The binder covered a surface of the target made of β-strands, a neighbouring helix and several loops, where exposed tryptophans and valines lay among charged and polar side chains. The target was the [ribosomal protein bS18]-alanine N-acetyltransferase from Eubacteriales, and the binder was a helical minibinder of 74 residues. All structures and binding effects described here came from computation rather than measurement.

Target sequence: MVIRKASKEDIEAIYAIEVDSFSVPWSLESITKELENPVAYYLIAEEEGQVLGYAGLWDVVGEGQITNIAVRPSGRRKGIGKQLVDGLIAYGKEKNLEVLILEVRASNTPAINLYTGTGFTDIGRRKNYYTKPTEDAILMAYSIN

Starting binder sequence: HLSARERAAVLEYFLSYLREFLRFYKNDPELLPDDEDFLAAADTLQRFRDGEDVSVAELERKFAGVIARVRALQ

Co-folded model of the target and the binder:
């Protein structure tokens, strides 16, 4: 298992994971722009030449806003999600970010447990934050500085 | 001259618009951020945070596009 910075050669693999993971996936164009975004930082998880997951954040004035974390179904149960989150935390520490922040569907117990296990804490709730279907978000943070 | 408390309040006010801007992008992946407006606003706020001589008026001018976009999307 290798955790490495995403590059433009990874765009198609990231798109495939997006299509498998989300009802409204990012387009190839959006993924391309995101990898060129100067405030963005994206990691991929790779095993034997196969991309199994990705995660990223935006550095917003020292606040790392996690954008996406996604793992292929075939890559689940291998600890890839944790390794990706740990990689974002390590990046945040290296860049001296203040905090990492994320939103997660209130019903997404596996993701909430993952984030809690990596050291994120519940900092609030936004009612009806998500659509399709409508659902509250749990806001979680990892304090760095 | 802004006090430390006033500087913190100004920072939080403008940072909240950057958070809201990104929230719309995260929740609707067909919605592309306006990278020019966002990046200019973020850079100006970073300079303010770093202690550079950035006025509240300059922040308001640089954030005009972001604020308009956030309000239009709500």
């Amino acid at each position: 298992m290798v955790i490495r910075k995403a590059s433009k050669e990874d765009i198609e693999a990231i798109y495939a994971i997006e299509v498998d993971s989300f009802s409204v996936p990012w387009s190839l164009e959006s993924i391309t722009k995101e990898l060129e975004n100067p405030v963005a930082y994206y990691l991929i998880a790779e095993e034997e030449g196969q991309v199994l997951g990705y995660a990223g954040l935006w550095d917003v004035v020292g606040e790392g806003q996690i954008t996406n974390i996604a793992v292929r179904p075939s890559g689940r149960r291998k600890g890839i999600g944790k390794q990706l989150v740990d990689g974002l935390i390590a990046y945040g520490k290296e860049k001296n970010l203040e905090v990492l922040i994320l939103e997660v569907r209130a019903s997404n117990t596996p993701a909430i447990n993952l984030y809690t296990g990596t050291g994120f804490t519940d900092i609030g709730r936004r009612k009806n934050y998500y659509t399709k279907p409508t659902e509250d978000a749990i806001l979680m943070a990892y304090s760095i500085n | 001259h802004l006090s430390a408390r006033e500087r913190a309040a100004v920072l939080e006010y403008f940072l909240s618009y950057l958070r809201e801007f990104l929230r719309f992008y995260k929740n609707d992946p067909e919605l592309l951020p306006d990278d020019e407006d966002f990046l200019a606003a973020a850079d100006t706020l970073q300079r303010f945070r770093d202690g550079e001589d950035v006025s509240v008026a300059e922040l308001e001018r640089k954030f005009a596009g972001v604020i308009a976009r956030v309000r239009a999307l709500q």

The starting binder met the target through its first helix, its second helix and the loop between them. Each new design was made from the best design so far and compared with it.

The predicted effect of Leu32Asn+Phe38Ser was reduced target engagement relative to the starting binder. Leu32, in the loop, had rested against target Ser30, while Phe38, in the second helix, had grazed target Val39 and Val60. The variant could not be placed reliably on the target. Loss of nonpolar surface was a plausible cause, but the two edits could not be separated.

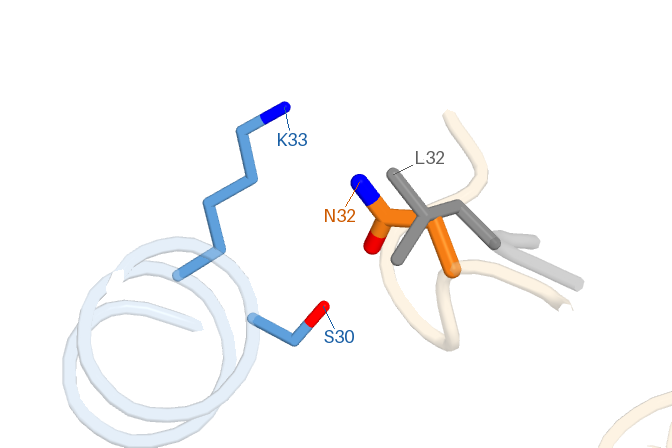
Binder edit Leu32Asn, with the old side chain in gray, the new one in orange, and target Ser30 and Lys33 in blue. These views use one predicted model apiece and draw its polar contacts as dashes; the text goes by what most predictions agree on, which may be fewer bonds.

The computed verdict on Lys26Ser was reduced binding. From the first helix, Lys26 had lain against target Thr67, donated a hydrogen bond to the backbone of target Ile66 and formed a salt bridge with target Glu103. No dependable pose emerged for the variant. Serine probably offered too little to replace either the charged tip or the aliphatic stem of lysine.

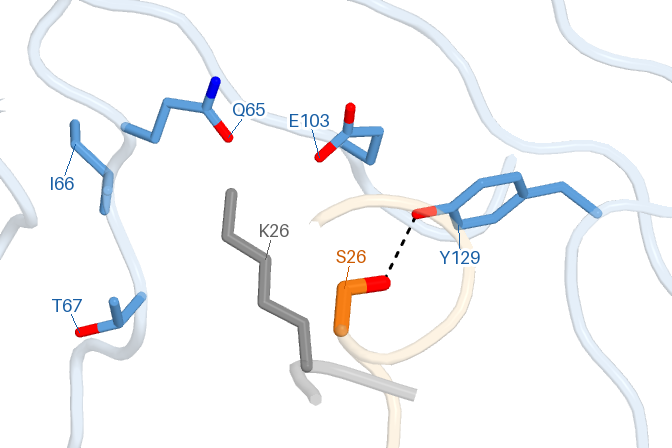
Lys26Ser beside target Gln65, Ile66, Thr67, Glu103 and Tyr129.

Carrying Pro33Asn, the binder was predicted to attach less firmly. The loop proline had packed against target Trp58, and without it the binding geometry became uncertain. Proline restricts the backbone and presents a nonpolar ring suited to an indole face, so either property might have mattered.

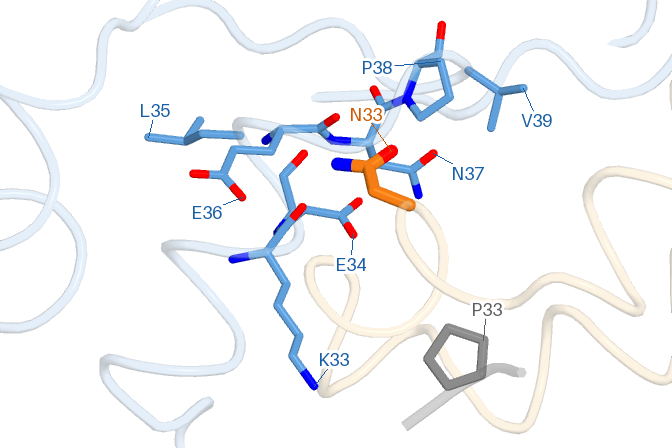
Pro33Asn, with the variant overlaid on the earlier design's pose, beside target residues Lys33 through Val39.

Given Arg23Asn+Pro33Ile, the variant was expected to fall short of the starting binder. Arg23, in the first helix, had leaned on target Tyr129 near the like charge of target Arg126, and Pro33 had touched target Trp58. The new contacts could not be assigned with confidence. The result was consistent with a need for proline, although Asn23 might also have contributed.

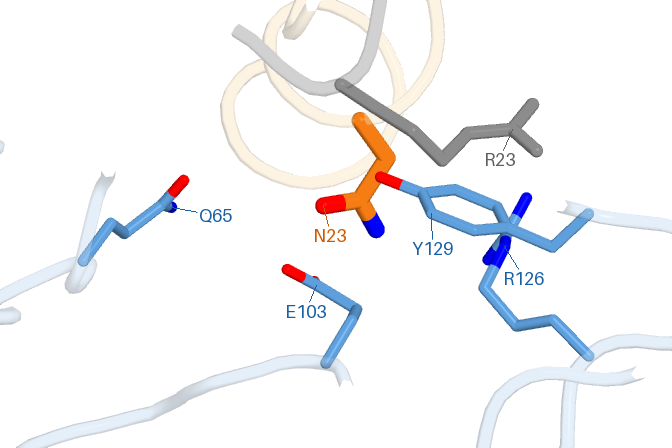
Arg23Asn beside target Gln65, Glu103, Arg126 and Tyr129.

Per the model, Arg49Glu probably did not alter affinity, and it was not kept. Arg49, in the second helix, had formed a salt bridge with target Glu98 and a hydrogen bond to the backbone of target Val61. Glutamate still lay against Val61 but brought a negative charge near Glu98. Elsewhere, binder Arg23 gained packing against target Arg126, and binder Leu22 lost target Val60. Tolerance of the charge reversal suggested that this salt bridge contributed little.

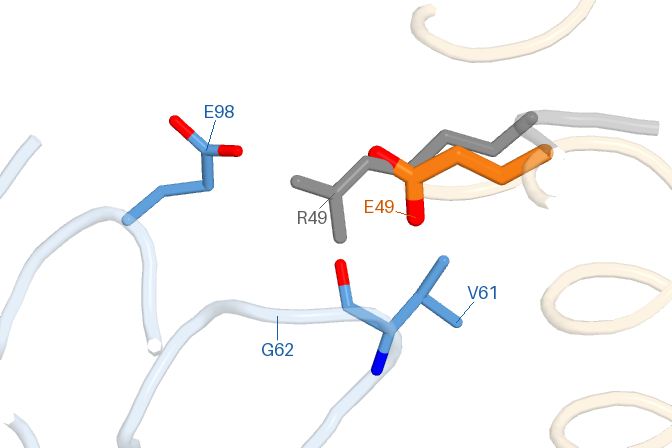
Arg49Glu beside target Val61, Gly62 and Glu98.

The modelled effect of Arg19Tyr was weaker engagement of the target. Arg19, in the first helix, had run alongside target Glu63 and paired with its carboxylate. The tyrosine variant had no well-defined placement. A neutral aromatic ring cannot form that salt bridge, which likely accounted for the decline.

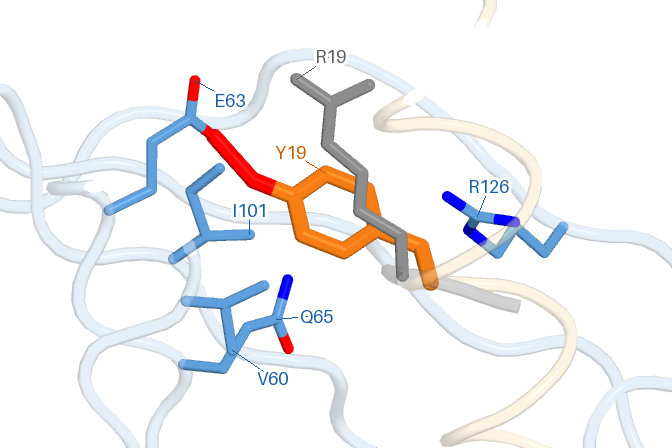
Arg19Tyr beside target Val60, Glu63, Gln65, Ile101 and Arg126.

For Asn27Leu, the verdict was greatly improved predicted binding, and this became the best design so far. Asn27, in the first helix, had only brushed target Tyr129 and Tyr130, and leucine made similarly faint contact with Tyr129. Binder Leu39 gained packing against target Val39, while binder Leu22 lost target Val60. These small shifts did not explain so large a gain. Leucine favors helices more than asparagine does and may have steadied the binder itself.

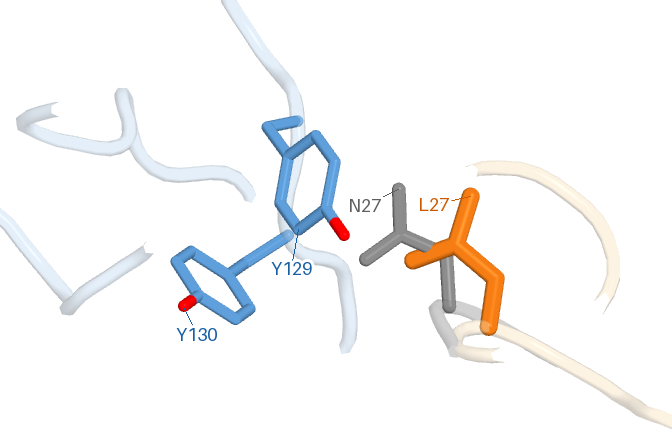
Asn27Leu beside target Tyr129 and Tyr130.

With Tyr25Asp, the binder was predicted to hold the target far less firmly. Tyr25, in the first helix, had nestled against target Trp26, Glu34 and Trp58 and hydrogen-bonded to Glu34. No reliable complex was obtained with aspartate. The edit removed a ring well suited to the tryptophans and presumably put a negative charge near the glutamate.

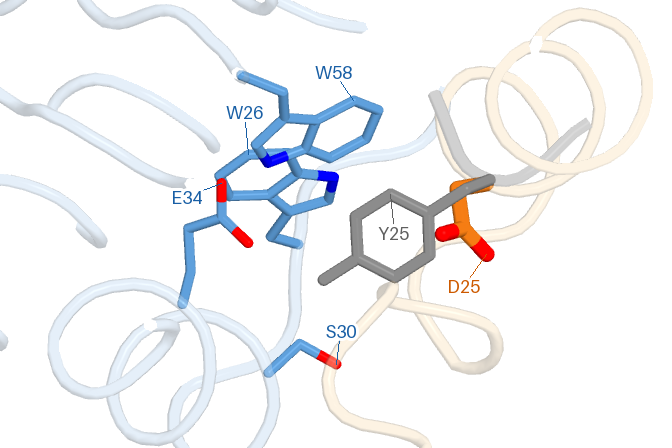
Tyr25Asp beside target Trp26, Ser30, Glu34 and Trp58.

According to the model, Leu15Ala probably lowered affinity. Leu15, in the first helix, had covered target Val61 and Glu63, whereas alanine made no persistent contact. Packing was also lost between binder Phe38 and target Val60, and between binder Arg49 and target Glu98. A methyl group appeared too short to reach this patch.

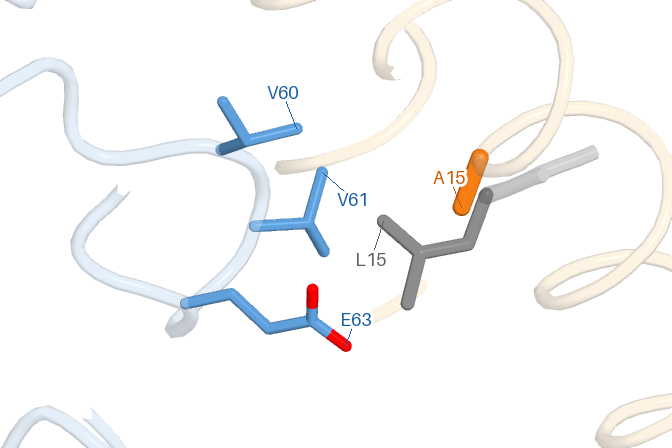
Leu15Ala beside target Val60, Val61 and Glu63.

Given Asp34Gly, the variant was expected to roughly equal the best design so far, and the edit was set aside. The loop aspartate had made only glancing contact with target Lys33, and glycine made none that lasted. Despite their opposite charges, the original pair seemed to add little.

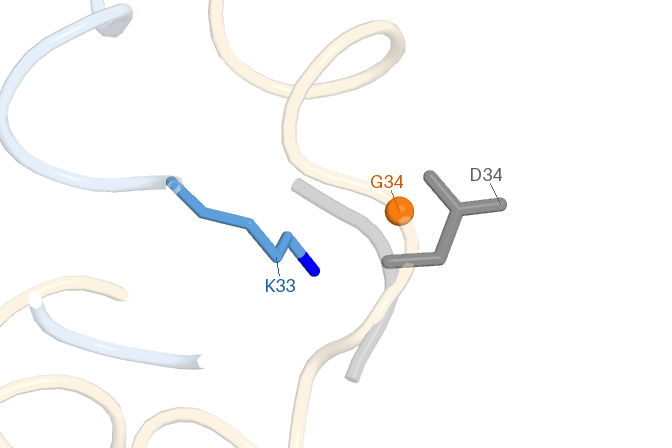
Asp34Gly beside target Lys33.

Leu22Ile left predicted target engagement comparable to that of the best design so far and was not retained. At this first-helix position, isoleucine preserved the packing against target Trp58 and Gln65 and added target Val60, while binder Arg49 lost its hydrogen bond to the backbone of target Val61. The site apparently accepted either branching pattern in an aliphatic side chain of this size.

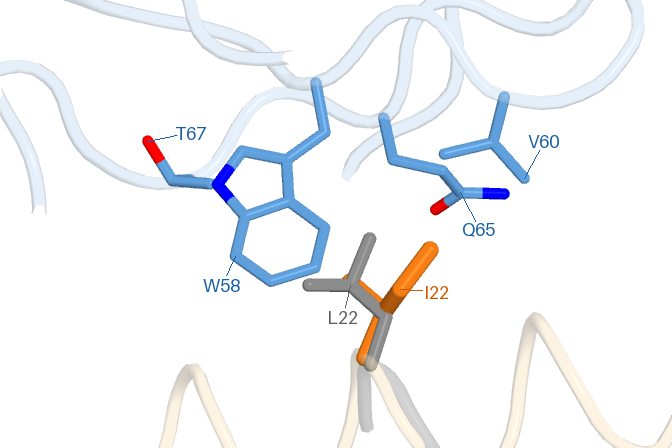
Leu22Ile beside target Trp58, Val60, Gln65 and Thr67.

The computed verdict on Phe21Tyr was improved binding, and the edit was carried forward with Asn27Leu. Phe21, in the first helix, had lacked any consistent contact with the target, but tyrosine settled against target Trp58. The added hydroxyl may have favored a ring position nearer the indole, although no hydrogen bond to the target was seen.

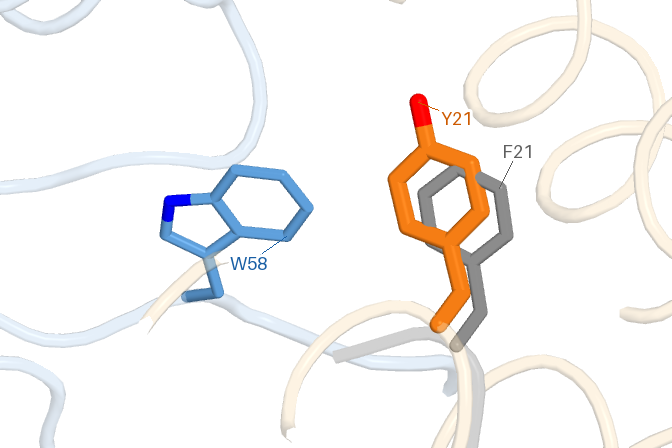
Phe21Tyr beside target Trp58.

Carrying Arg23Val, the binder was predicted to attach about as firmly as before, so arginine stayed. Valine kept the contact with target Tyr129, added packing against target Arg126 and hydrogen-bonded to Tyr129 through its backbone. Binder Lys26 also gained a backbone hydrogen bond to target Trp26, along with packing and hydrogen bonding to target Gln65. The contacts did not explain why these additions brought no clear benefit.

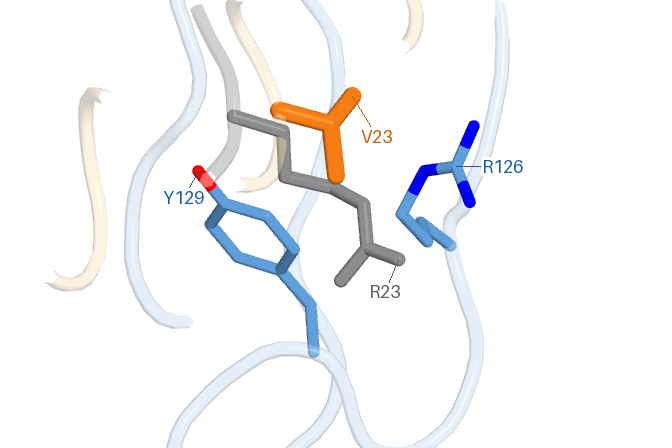
Arg23Val beside target Arg126 and Tyr129.

Given Lys26Phe, the variant was expected to fall far short of the best design so far. The ring lay against target Thr67 and Asn68 but gave up the hydrogen bond to target Ile66 and the salt bridge with target Glu103. Binder Glu30 also lost a hydrogen bond to target Ser27. A bulky, rigid ring probably fitted this largely polar site poorly.

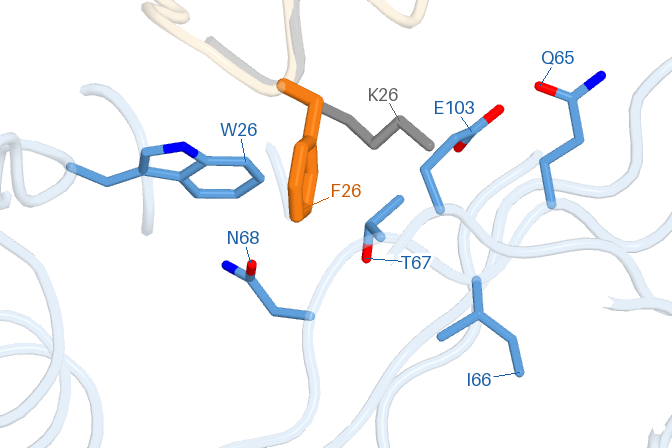
Lys26Phe beside target Trp26, Gln65, Ile66, Thr67, Asn68 and Glu103.

Per the model, Leu39Asn probably reduced affinity. Leu39, in the second helix, had sat against target Pro38 and Val39, whereas asparagine merely skimmed those residues and target Asn37. Proline and valine side chains offer an amide no hydrogen-bonding partner, so this target loop seemed to prefer a nonpolar neighbour.

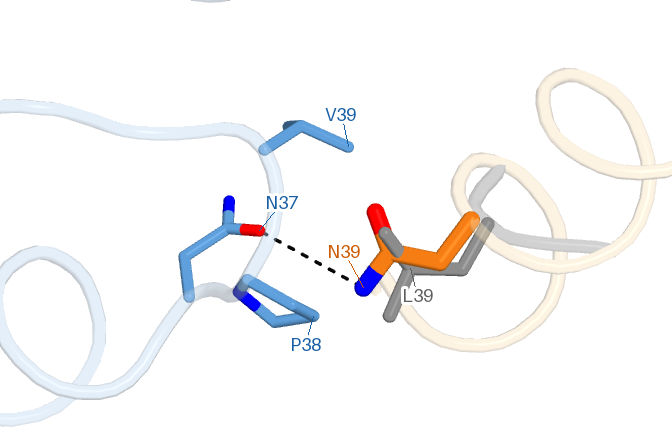
Leu39Asn beside target Asn37, Pro38 and Val39.

The predicted effect of Asp35His was improved engagement, and the edit joined Phe21Tyr and Asn27Leu in the best design so far. Asp35, in the loop, had scarcely reached target Asn37. Histidine instead packed against target Trp58, an aromatic partner better suited to an imidazole ring than to a carboxylate. This apparently outweighed the loss of the hydrogen bond between binder Glu30 and target Ser27.

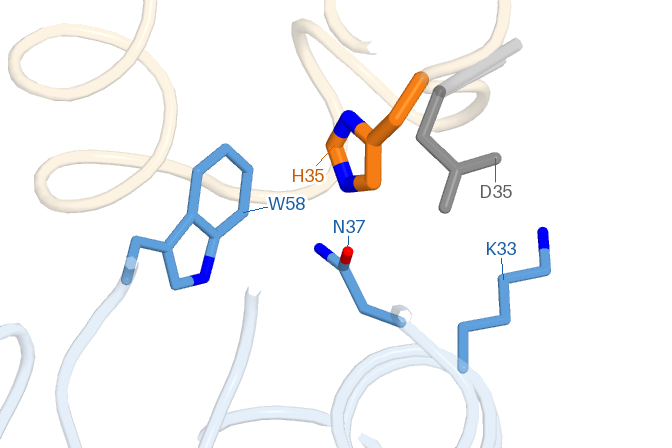
Asp35His beside target Lys33, Asn37 and Trp58.

The modelled verdict on Lys26Val+Arg49Lys was improved binding, and both edits were kept. Val26 gave up the polar links to target Ile66 and Glu103, but stayed against target Thr67 and made a backbone hydrogen bond to target Trp26. Lys49 preserved the hydrogen bond to the backbone of target Val61 and the salt bridge with target Glu98, though it no longer packed against Glu98. Neither edit could be credited alone. Set beside serine and phenylalanine, valine may have offered enough nonpolar surface without excess bulk.

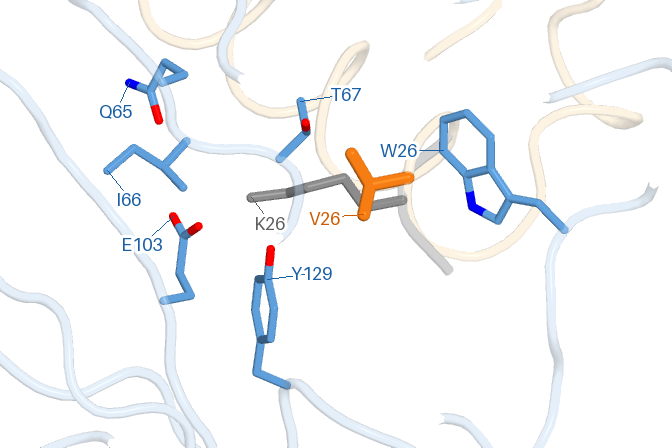
Lys26Val beside target Trp26, Gln65, Ile66, Thr67, Glu103 and Tyr129.

The best design overall carried Phe21Tyr+Lys26Val+Asn27Leu+Asp35His+Arg49Lys. It was predicted to bind far better than the starting binder, and its interface was modelled with confidence.

Final binder sequence: HLSARERAAVLEYFLSYLREYLRFYVLDPELLPDHEDFLAAADTLQRFKDGEDVSVAELERKFAGVIARVRALQ

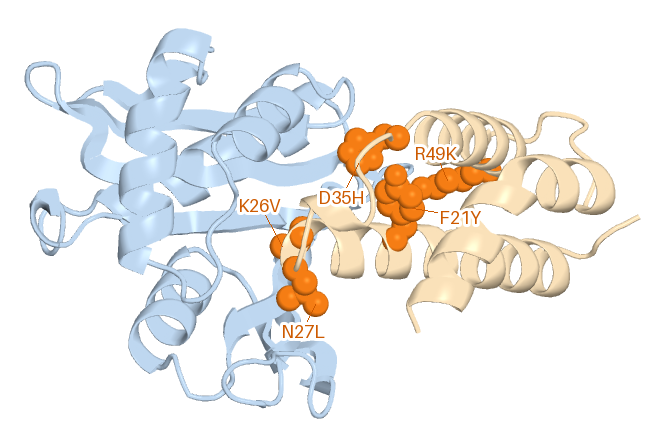
The whole final complex, with the target in pale blue, the binder in pale orange and the side chains that differ from the start as orange spheres.

Taken together, the predictions favored a binder that surrounded target Trp58 with rings and aliphatic side chains, supplied here by Tyr21, Tyr25, His35, Phe38 and leucine or isoleucine at position 22. Binder Tyr25 appeared especially important and also engaged target Trp26 and Glu34. Around this core, the favored design placed Leu15 against target Val61, Leu39 against target Pro38 and Val39, and Arg19 opposite target Glu63. Binder position 26 suited lysine or, when accompanied by Lys49, valine. Leucine was much preferred to asparagine at position 27 despite little direct contact, while positions 23, 34 and 49 tolerated the single edits tried.

The predictions argued against serine or a bulky aromatic at binder position 26, aspartate at 25, shortening Leu15, making Leu39 polar and exchanging Arg19 for tyrosine. Replacing Pro33, or making Leu32 and Phe38 polar together, was also unfavorable in the starting binder. Overall, they favored well-sized nonpolar and aromatic side chains over the target's exposed tryptophans and valines, supported by selected polar contacts.